# Reshaping a nanobody against a Burkholderiaceae death domain-containing protein

The surface this nanobody covers is a stretch of helices and loops on a death domain-containing protein from Burkholderiaceae. It is largely hydrophobic, with a few charged side chains along one side.

Target sequence: MIAYLSERENIVEQVNAICLRLFDTWCETRSVTLLAYLMHCWPLVDSTPDALRRLGETMHDLRRYHADQMDDRGFQTLCEMADLLDELIGHPARAVRLVAVGEATE

Starting nanobody: EVQLVESGGGLVQAGGSLRLSCAASGFNVGEASMYWYRQAPGKEREWVAAILRGDTTRYADSVKGRFTISRDNSKNTVYLQMNSLKPEDTAVYYCNVLELIGKHHVEEYWGQGTQVTVSS

The predicted pose of the binder on its target:
């Protein structure tokens, strides 16, 4: 059974929980560059595809350009969040198709 | 041109309360994430509280339930209400904001700090 809206909502909640944890951690460590990047795209005003894409682009930039400012756990956490965002963003045609077919899902 | 000015510190007995203020100029506090940090003698500066764009507030574990961060956008001021104060809260308290300029430069702005001393 696939429920696009339920799955989407769960992923957005997981992403937000990760962002809250990163925020607290980076405040405690005074990781000012990482904080500034995060606060540019978060908190999310809404969970539109544009908002999620901007967050994903930020996660990519942090991993690509600022990995040296985080420990292995922080880097892995960013990888996990990026994978979640890619799942939401990378398959809009599949998700739209499942919603259209999913009138009978559950 | 960004300026932050803290006030409201002082000497207080353990168990007492103080309200710190951070008056900001050069930007709108309602559009920024604002932070309080503190530095006790001989220790690293440590995070205390934050208020994010919107209404979300976050706190260090050591102050949860005792401290409350808030803001008044009409006065462009952020507050830290400190209740149930303990001697270990003795520190200089600093207001802070970060600004991302362009895509790769971060500016940090700090106030001058206000001393809080909690006696036993």
């Amino acid at each position: 059974m696939i429920a696009y809206l339920s799955e989407r909502e769960n992923i957005v909640e997981q992403v937000n929980a990760i962002c809250l944890r990163l925020f607290d951690t980076w405040c405690e460590t005074r990781s000012v560059t990482l904080l500034a990047y995060l606060m540019h795209c978060w908190p999310l005003v809404d969970s539109t595809p544009d908002a999620l894409r901007r967050l994903g682009e930020t996660m990519h930039d942090l991993r690509r350009y600022h990995a040296d400012q985080m420990d292995d756990r922080g880097f892995q956490t960013l990888c996990e969040m990026a994978d979640l965002l890619d799942e939401l963003i990378g398959h809009p045609a599949r998700a739209v198709r499942l919603v259209a077919v999913g009138e009978a899902t559950e | 041109e960004v300026q932050l000015v803290e006030s409201g510190g002082g000497l207080v007995q353990a168990g007492g309360s103080l309200r710190l203020s951070c008056a900001a100029s050069g930007f709108n506090v309602g559009e920024a994430s604002m932070y309080w940090y503190r530095q006790a003698p001989g220790k690293e500066r440590e995070w205390v509280a934050a208020i994010l764009r919107g209404d979300t507030t976050r706190y260090a574990d050591s102050v949860k339930g005792r401290f409350t961060i808030s803001r008044d956008n009409s006065k462009n001021t952020v507050y830290l209400q400190m209740n149930s104060l303990k001697p270990e809260d003795t520190a200089v308290y600093y207001c802070n904001v970060l600004e991302l300029i362009g895509k790769h430069h971060v500016e940090e702005y700090w106030g001058q700090g206000t001393q809080v001393t909690v006696s036993s």

Numbering runs sequentially along each chain, with no antibody scheme. All structures and binding outcomes here were computed, and none was measured. Each trial mutated the parent, meaning the best design up to that point.

## Trial 1: E107S + E108D

In the binder's CDR3, E107 had no steady contact, while E108 formed a salt bridge with target R30 and packed against V32. Our model estimated that E107S + E108D greatly diminished binding.

The variant had no reliable pose. Aspartate keeps glutamate's charge on a shorter arm and serine removes a charge, but neither could be blamed individually.

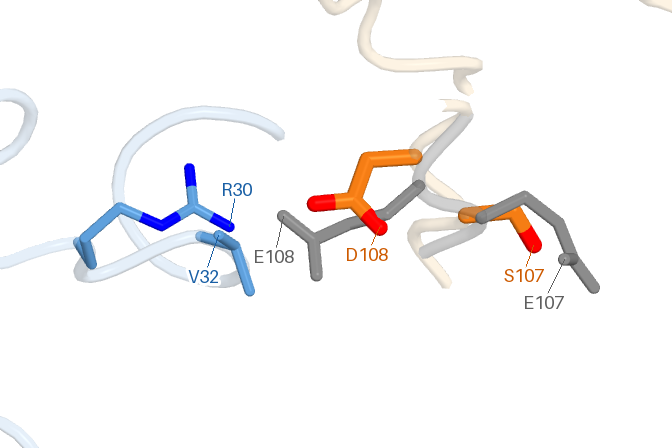
E107S + E108D overlaid on the parent's pose near target R30 and V32, with old side chains gray, new ones orange and target residues blue. Here and below, any dashes link polar atoms that lie close in one sampled model; a bond that most other predictions lack is treated as absent in the text.

## Trial 2: Y35F + L52Q + L100F

Binder Y35, in CDR1, rested on target F23 and C27. CDR2's L52 touched target F23, M39, W42 and P43, and CDR3's L100 touched A36, Y37 and H40. The predicted effect of these changes on the binder's hold: much looser.

F100 kept the leucine's partners, but F35 shifted to target L35 and M39. Q52 gained a hydrogen bond to the W42 backbone while losing F23. Binder R53 lost its own bond to W42, and binder R45 approached the like-charged target R30. Poorer hydrophobic packing and charge repulsion may both have contributed.

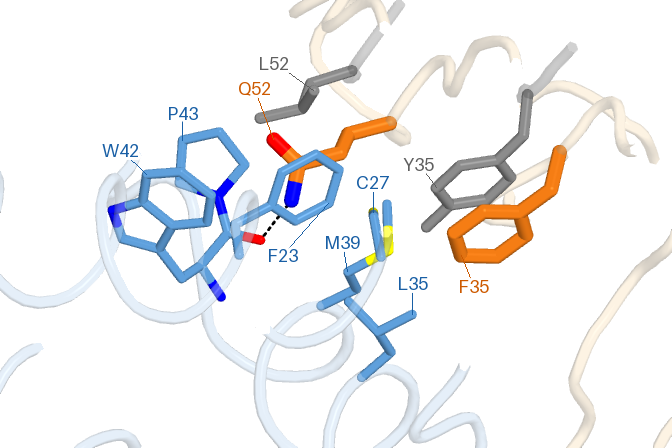
Y35F + L52Q beside target F23, C27, L35, M39, W42 and P43.

## Trial 3: R58M + L100K + K103Y

CDR2's R58 lay against target L20 and F23 and made a salt bridge with D24. Binder L100 packed around target A36, and K103's backbone hydrogen-bonded to target Y37. The modelled interface for this trio was likely far worse than the parent's.

No dependable pose emerged. Methionine can mimic arginine's greasy stem but cannot pair with D24, one plausible cost among the three mutations.

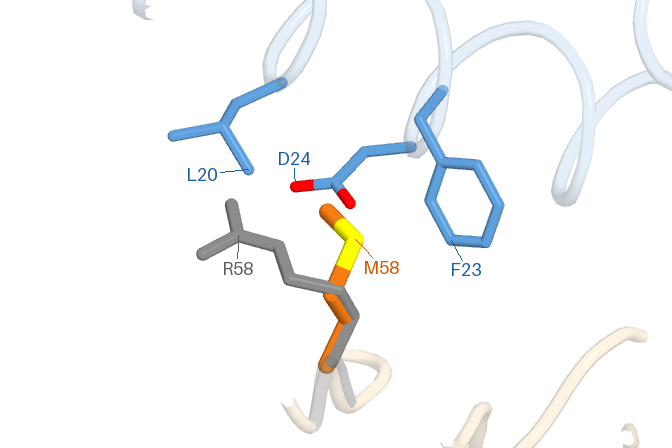
R58M overlaid on the parent's pose near target L20, F23 and D24.

## Trial 4: R53E + R58N + E108R

CDR2's R53 hydrogen-bonded to the backbone of target M39 and W42. Binder R58 and E108 paired with target D24 and R30, respectively. The expected effect on affinity was strongly detrimental.

The model could not place this binder with confidence. Both salt bridges had lost the charge they required, and an arginine at 108 would probably repel R30.

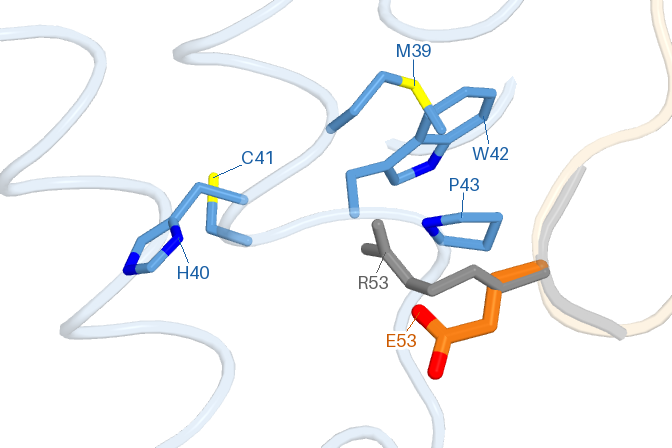
R53E overlaid on the parent's pose beside target M39 through P43.

## Trial 5: L52A + E108D

Binder L52 sat among target F23, M39, W42 and P43, and E108 reached R30 and V32. Bearing L52A + E108D, the nanobody was predicted to bind far less strongly.

Its pose was uncertain. Alanine would leave much of the leucine's hydrophobic space empty, although this pairing did not isolate that effect.

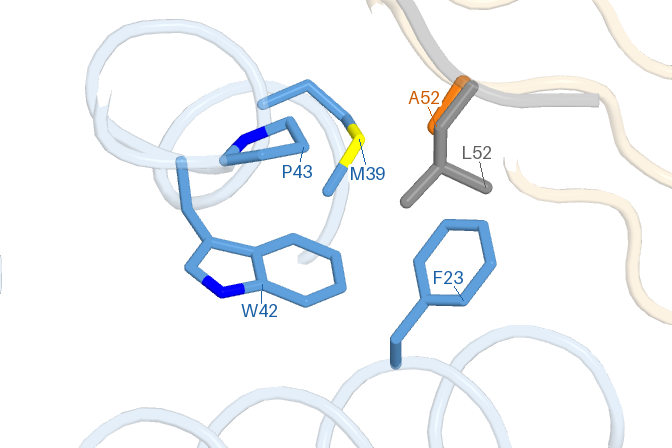
L52A with target F23, M39, W42 and P43.

## Trial 6: G54L + T56V

Neither G54 nor T56, both in the binder's CDR2, had steady contact with the target. Checked in silico, G54L + T56V looked like an upgrade.

L54 now packed against target V45, and V56 against P43. Adding a side chain at 54 and swapping a hydroxyl for a methyl at 56 probably buried more of this nonpolar loop. Both mutations were carried forward in the new parent.

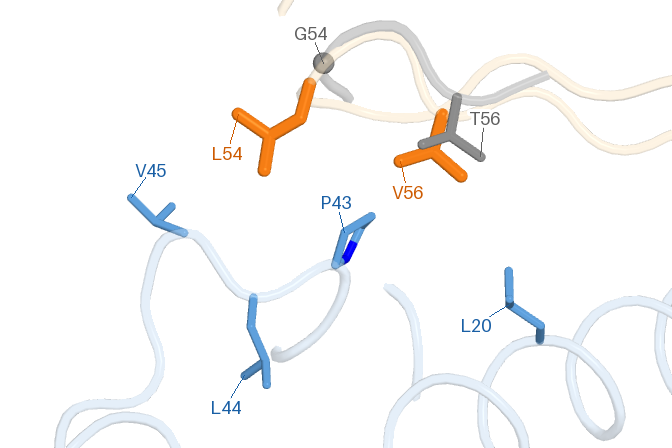
G54L + T56V near target L20, P43, L44 and V45.

## Trial 7: L54F + L98I + L100D

Binder L54 touched target V45. In CDR3, L98 lay on target V32 and L35, and L100 on A36 and H40. Our model estimated that the three mutations sharply reduced binding.

There was no trustworthy pose to inspect. A bulkier ring at 54, different branching at 98 or a charge beside A36 could each have disturbed the fit.

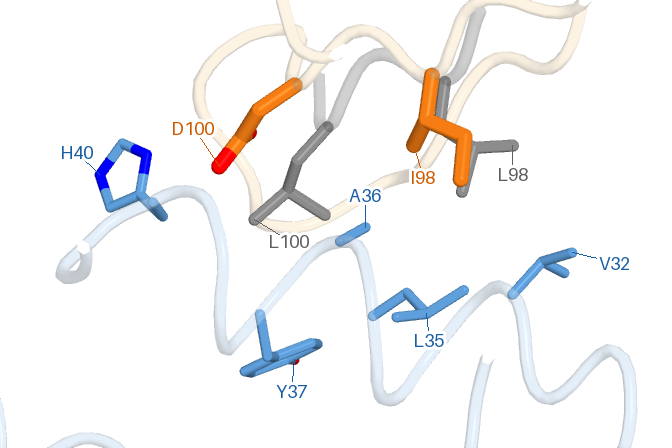
L98I + L100D overlaid on the parent's pose near target V32, L35, A36, Y37 and H40.

## Trial 8: K103D + H105I

In this parent, CDR3's K103 and H105 made no steady contacts. The predicted hold after these changes was neither tighter nor looser.

D103 only grazed target Y37, and I105 found no lasting partner. This part of the loop seemed loosely enough engaged to tolerate even a charge reversal. The parent was retained.

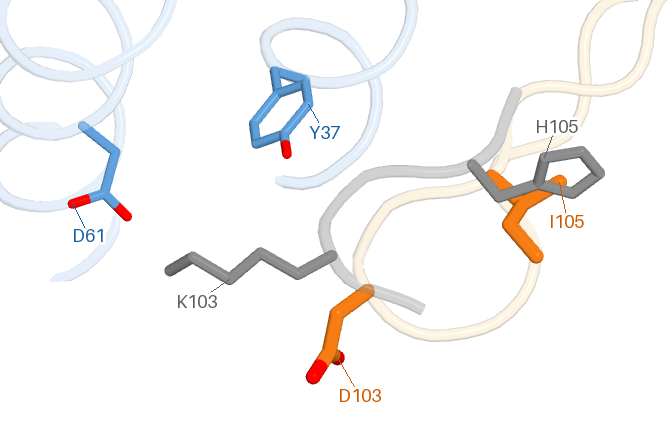
K103D + H105I with target Y37 and D61.

## Trial 9: L52I + L98G

Binder L52 occupied the patch around target F23 and W42, while L98 covered target V32 and L35. The computed interface for L52I + L98G was likely much poorer than the parent's.

The nanobody adopted a different pose, with I52 on target F75 and the G98 backbone hydrogen-bonded to H60. Reshaping one leucine and removing the other's side chain may have left too little to favor the original site.

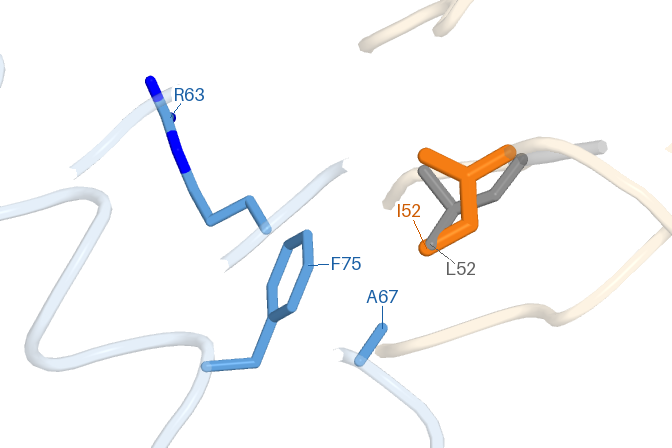
L52I, with the parent overlaid on the new pose, near target R63, A67 and F75.

## Trial 10: L52Q + R53M + L98I

Binder L52 packed against target F23, M39, W42 and P43, and R53 hydrogen-bonded to the backbone of the last three. Binder L98 touched target V32 and L35. The expected effect on affinity was detrimental.

Q52 kept the same neighbors and I98 added target A36, but M53 merely brushed P43, and binder L54 lost V45. Glutamine's polar amide may suit this greasy patch poorly even when it fills the space.

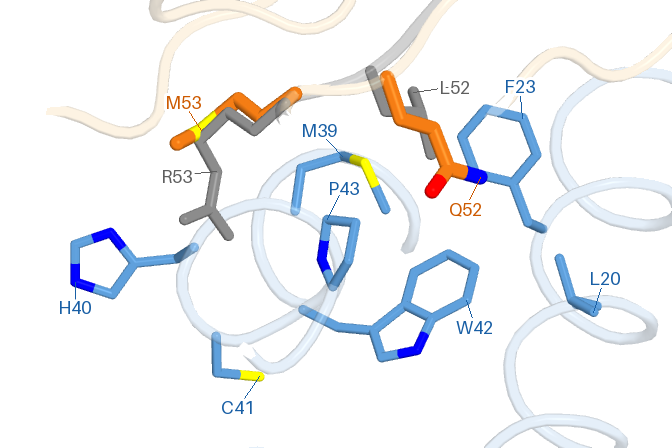
L52Q + R53M near target L20, F23 and M39 through P43.

## Trial 11: V56I + L98M + V106R

Binder V56 rested on target P43, L98 on V32 and L35, and CDR3's V106 on A36. With these substitutions, the nanobody was predicted to bind much more weakly.

The pose changed. M98 met target H60 and R63, I56 skimmed D68, and R106 packed against E57 and H60 while forming a salt bridge with D61. A long, charged arginine may have fitted badly over the small, nonpolar A36.

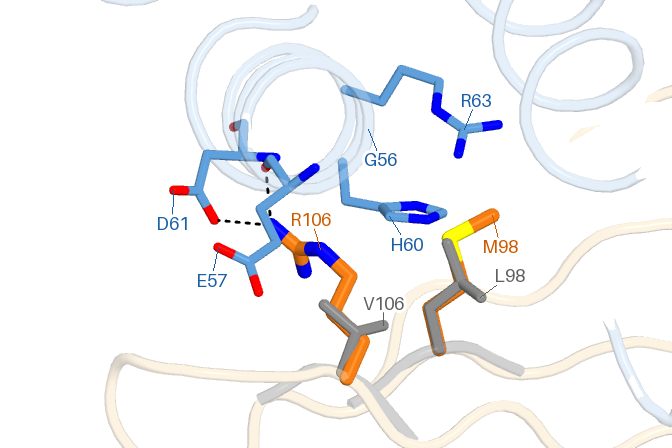
L98M + V106R, with the parent overlaid on the new pose, near target E57, H60, D61 and R63.

## Trial 12: S33G + L52F + L98P

CDR1's S33 touched target M39, as did binder L52 within its hydrophobic patch. Binder L98 lay on target V32 and L35. Checked in silico, this combination looked like a major downgrade.

No convincing pose was found. Phenylalanine may have crowded the patch, while proline and glycine could have altered the backbone supporting the binding loops.

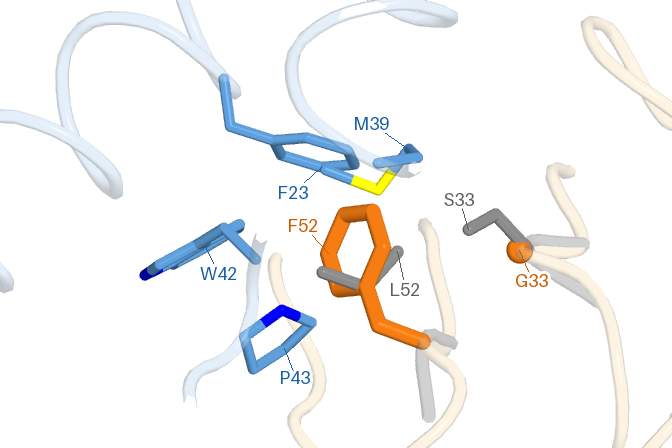
S33G + L52F overlaid on the parent's pose near target F23, M39, W42 and P43.

## Trial 13: R53M + V56E

Binder R53 bonded to the backbone of target M39, W42 and P43, and V56 packed against P43. Our model estimated that R53M + V56E substantially weakened binding.

The binder docked differently, with M53 against target H40, E57 and T58, and E56 hydrogen-bonded to target Y37 and H66. A carboxylate is a poor partner for proline's nonpolar ring, which may explain the move.

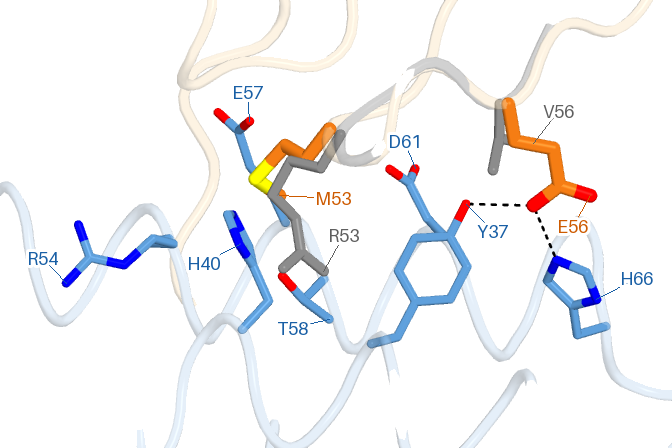
R53M + V56E, with the parent overlaid on the new pose, near target Y37, H40, E57, T58 and H66.

## Trial 14: Y35T + R53L

Binder Y35 packed against target F23 and C27, and R53 held the target backbone at M39, W42 and P43. The predicted effect on the binder's hold: essentially none.

T35 had no steady partner, and L53 made only glancing contact with P43. Binder L52 lost target M39, while L98 gained both M39 and A36. That repacking may have compensated, suggesting that neither Y35 nor R53 was indispensable. The parent stayed in place.

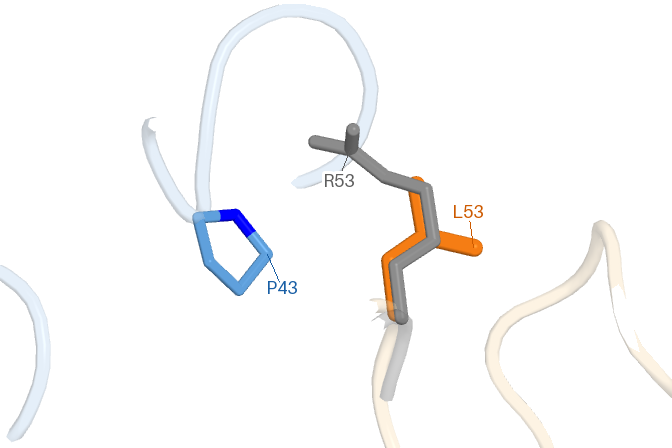
R53L, with the parent overlaid on the new pose, beside target P43.

## Trial 15: L100P + H104G + E108D

In CDR3, L100 touched target A36 and H40, H104 grazed target Y37, and E108 engaged R30 and V32. The modelled interface for this trio was likely better than the parent's.

P100 had no steady contact, G104 skimmed target T33 and Y37, and D108 kept the R30 salt bridge. The gains lay elsewhere: binder N96 hydrogen-bonded to R30, K103 packed against target Y37, and V106 reached V32. Proline and glycine may have reshaped the loop to bring these neighbors in.

All three mutations were carried forward. E108D had appeared in two losing variants, so its partners evidently mattered.

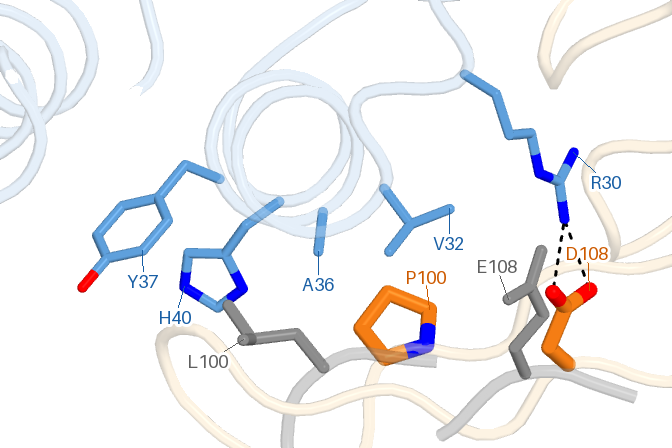
L100P + E108D near target R30, V32, A36, Y37 and H40.

## Trial 16: R58Y + D108E

Binder R58 packed against target L20 and F23 and paired with D24, while D108 paired with R30. The expected effect on affinity was severely detrimental.

The variant had no well-defined pose. Glutamate had served at 108 in earlier parents, making the loss of R58's positive charge the likelier cause, though the altered CDR3 might also have preferred aspartate.

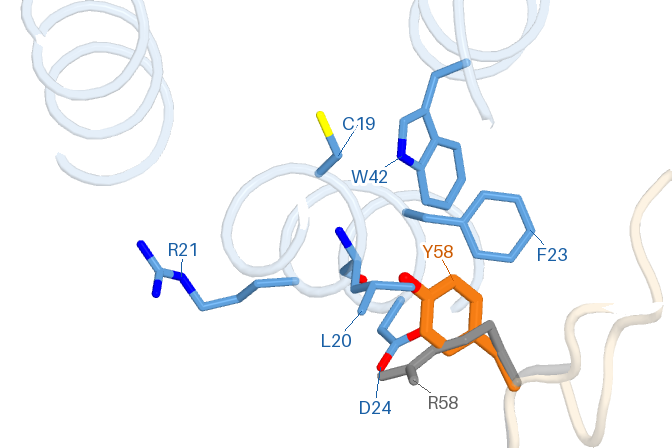
R58Y overlaid on the parent's pose near target L20, F23, D24 and W42.

## What this target wants

The best design came from trial 15 and carried G54L + T56V + L100P + H104G + E108D. It was predicted to bind far better than the starting nanobody, with a confidently modelled interface.

Final sequence: EVQLVESGGGLVQAGGSLRLSCAASGFNVGEASMYWYRQAPGKEREWVAAILRLDVTRYADSVKGRFTISRDNSKNTVYLQMNSLKPEDTAVYYCNVLEPIGKGHVEDYWGQGTQVTVSS

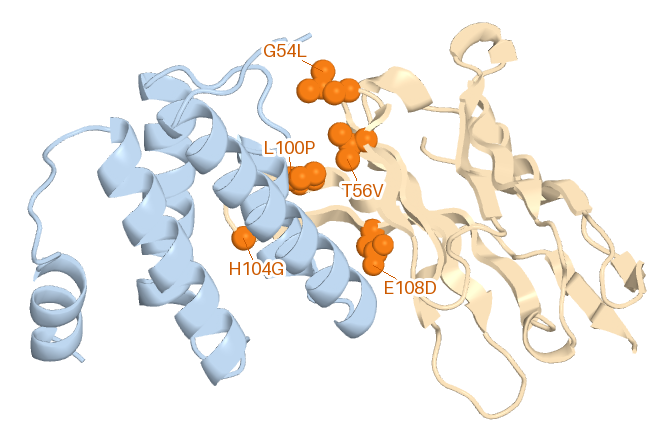
The final complex, with the target pale blue, the binder pale orange and side chains that differ from the start as orange spheres.

The predictions favor leucine at binder 52, against target F23, W42 and P43, and at 98, against V32, L35 and M39. Every variant that replaced either fared worse, although none changed it alone. Aliphatic side chains at binder 54 and 56 extend the packing to target V45 and P43, and V106 covers V32 and A36.

They also favor complementary charges: arginine at binder 58 for target D24, and an acid at 108 for R30. The binder's N96 and framework Y37 and W110 surround R30, while its W47 rests on D24, C27 and E28. These four were never mutated, so their importance is inferred from contacts alone.

There appears to be more freedom at binder 35 and 53 and from 100 to 105, where loop shape may matter more than any one contact. In the final model, K103 also formed a salt bridge with target D61, which it had not done before the loop changed.

The predictions argue against giving up the D24 or R30 salt bridge, resizing or polarizing the two central leucines, and placing charges at binder 56 or 106, over nonpolar target surface.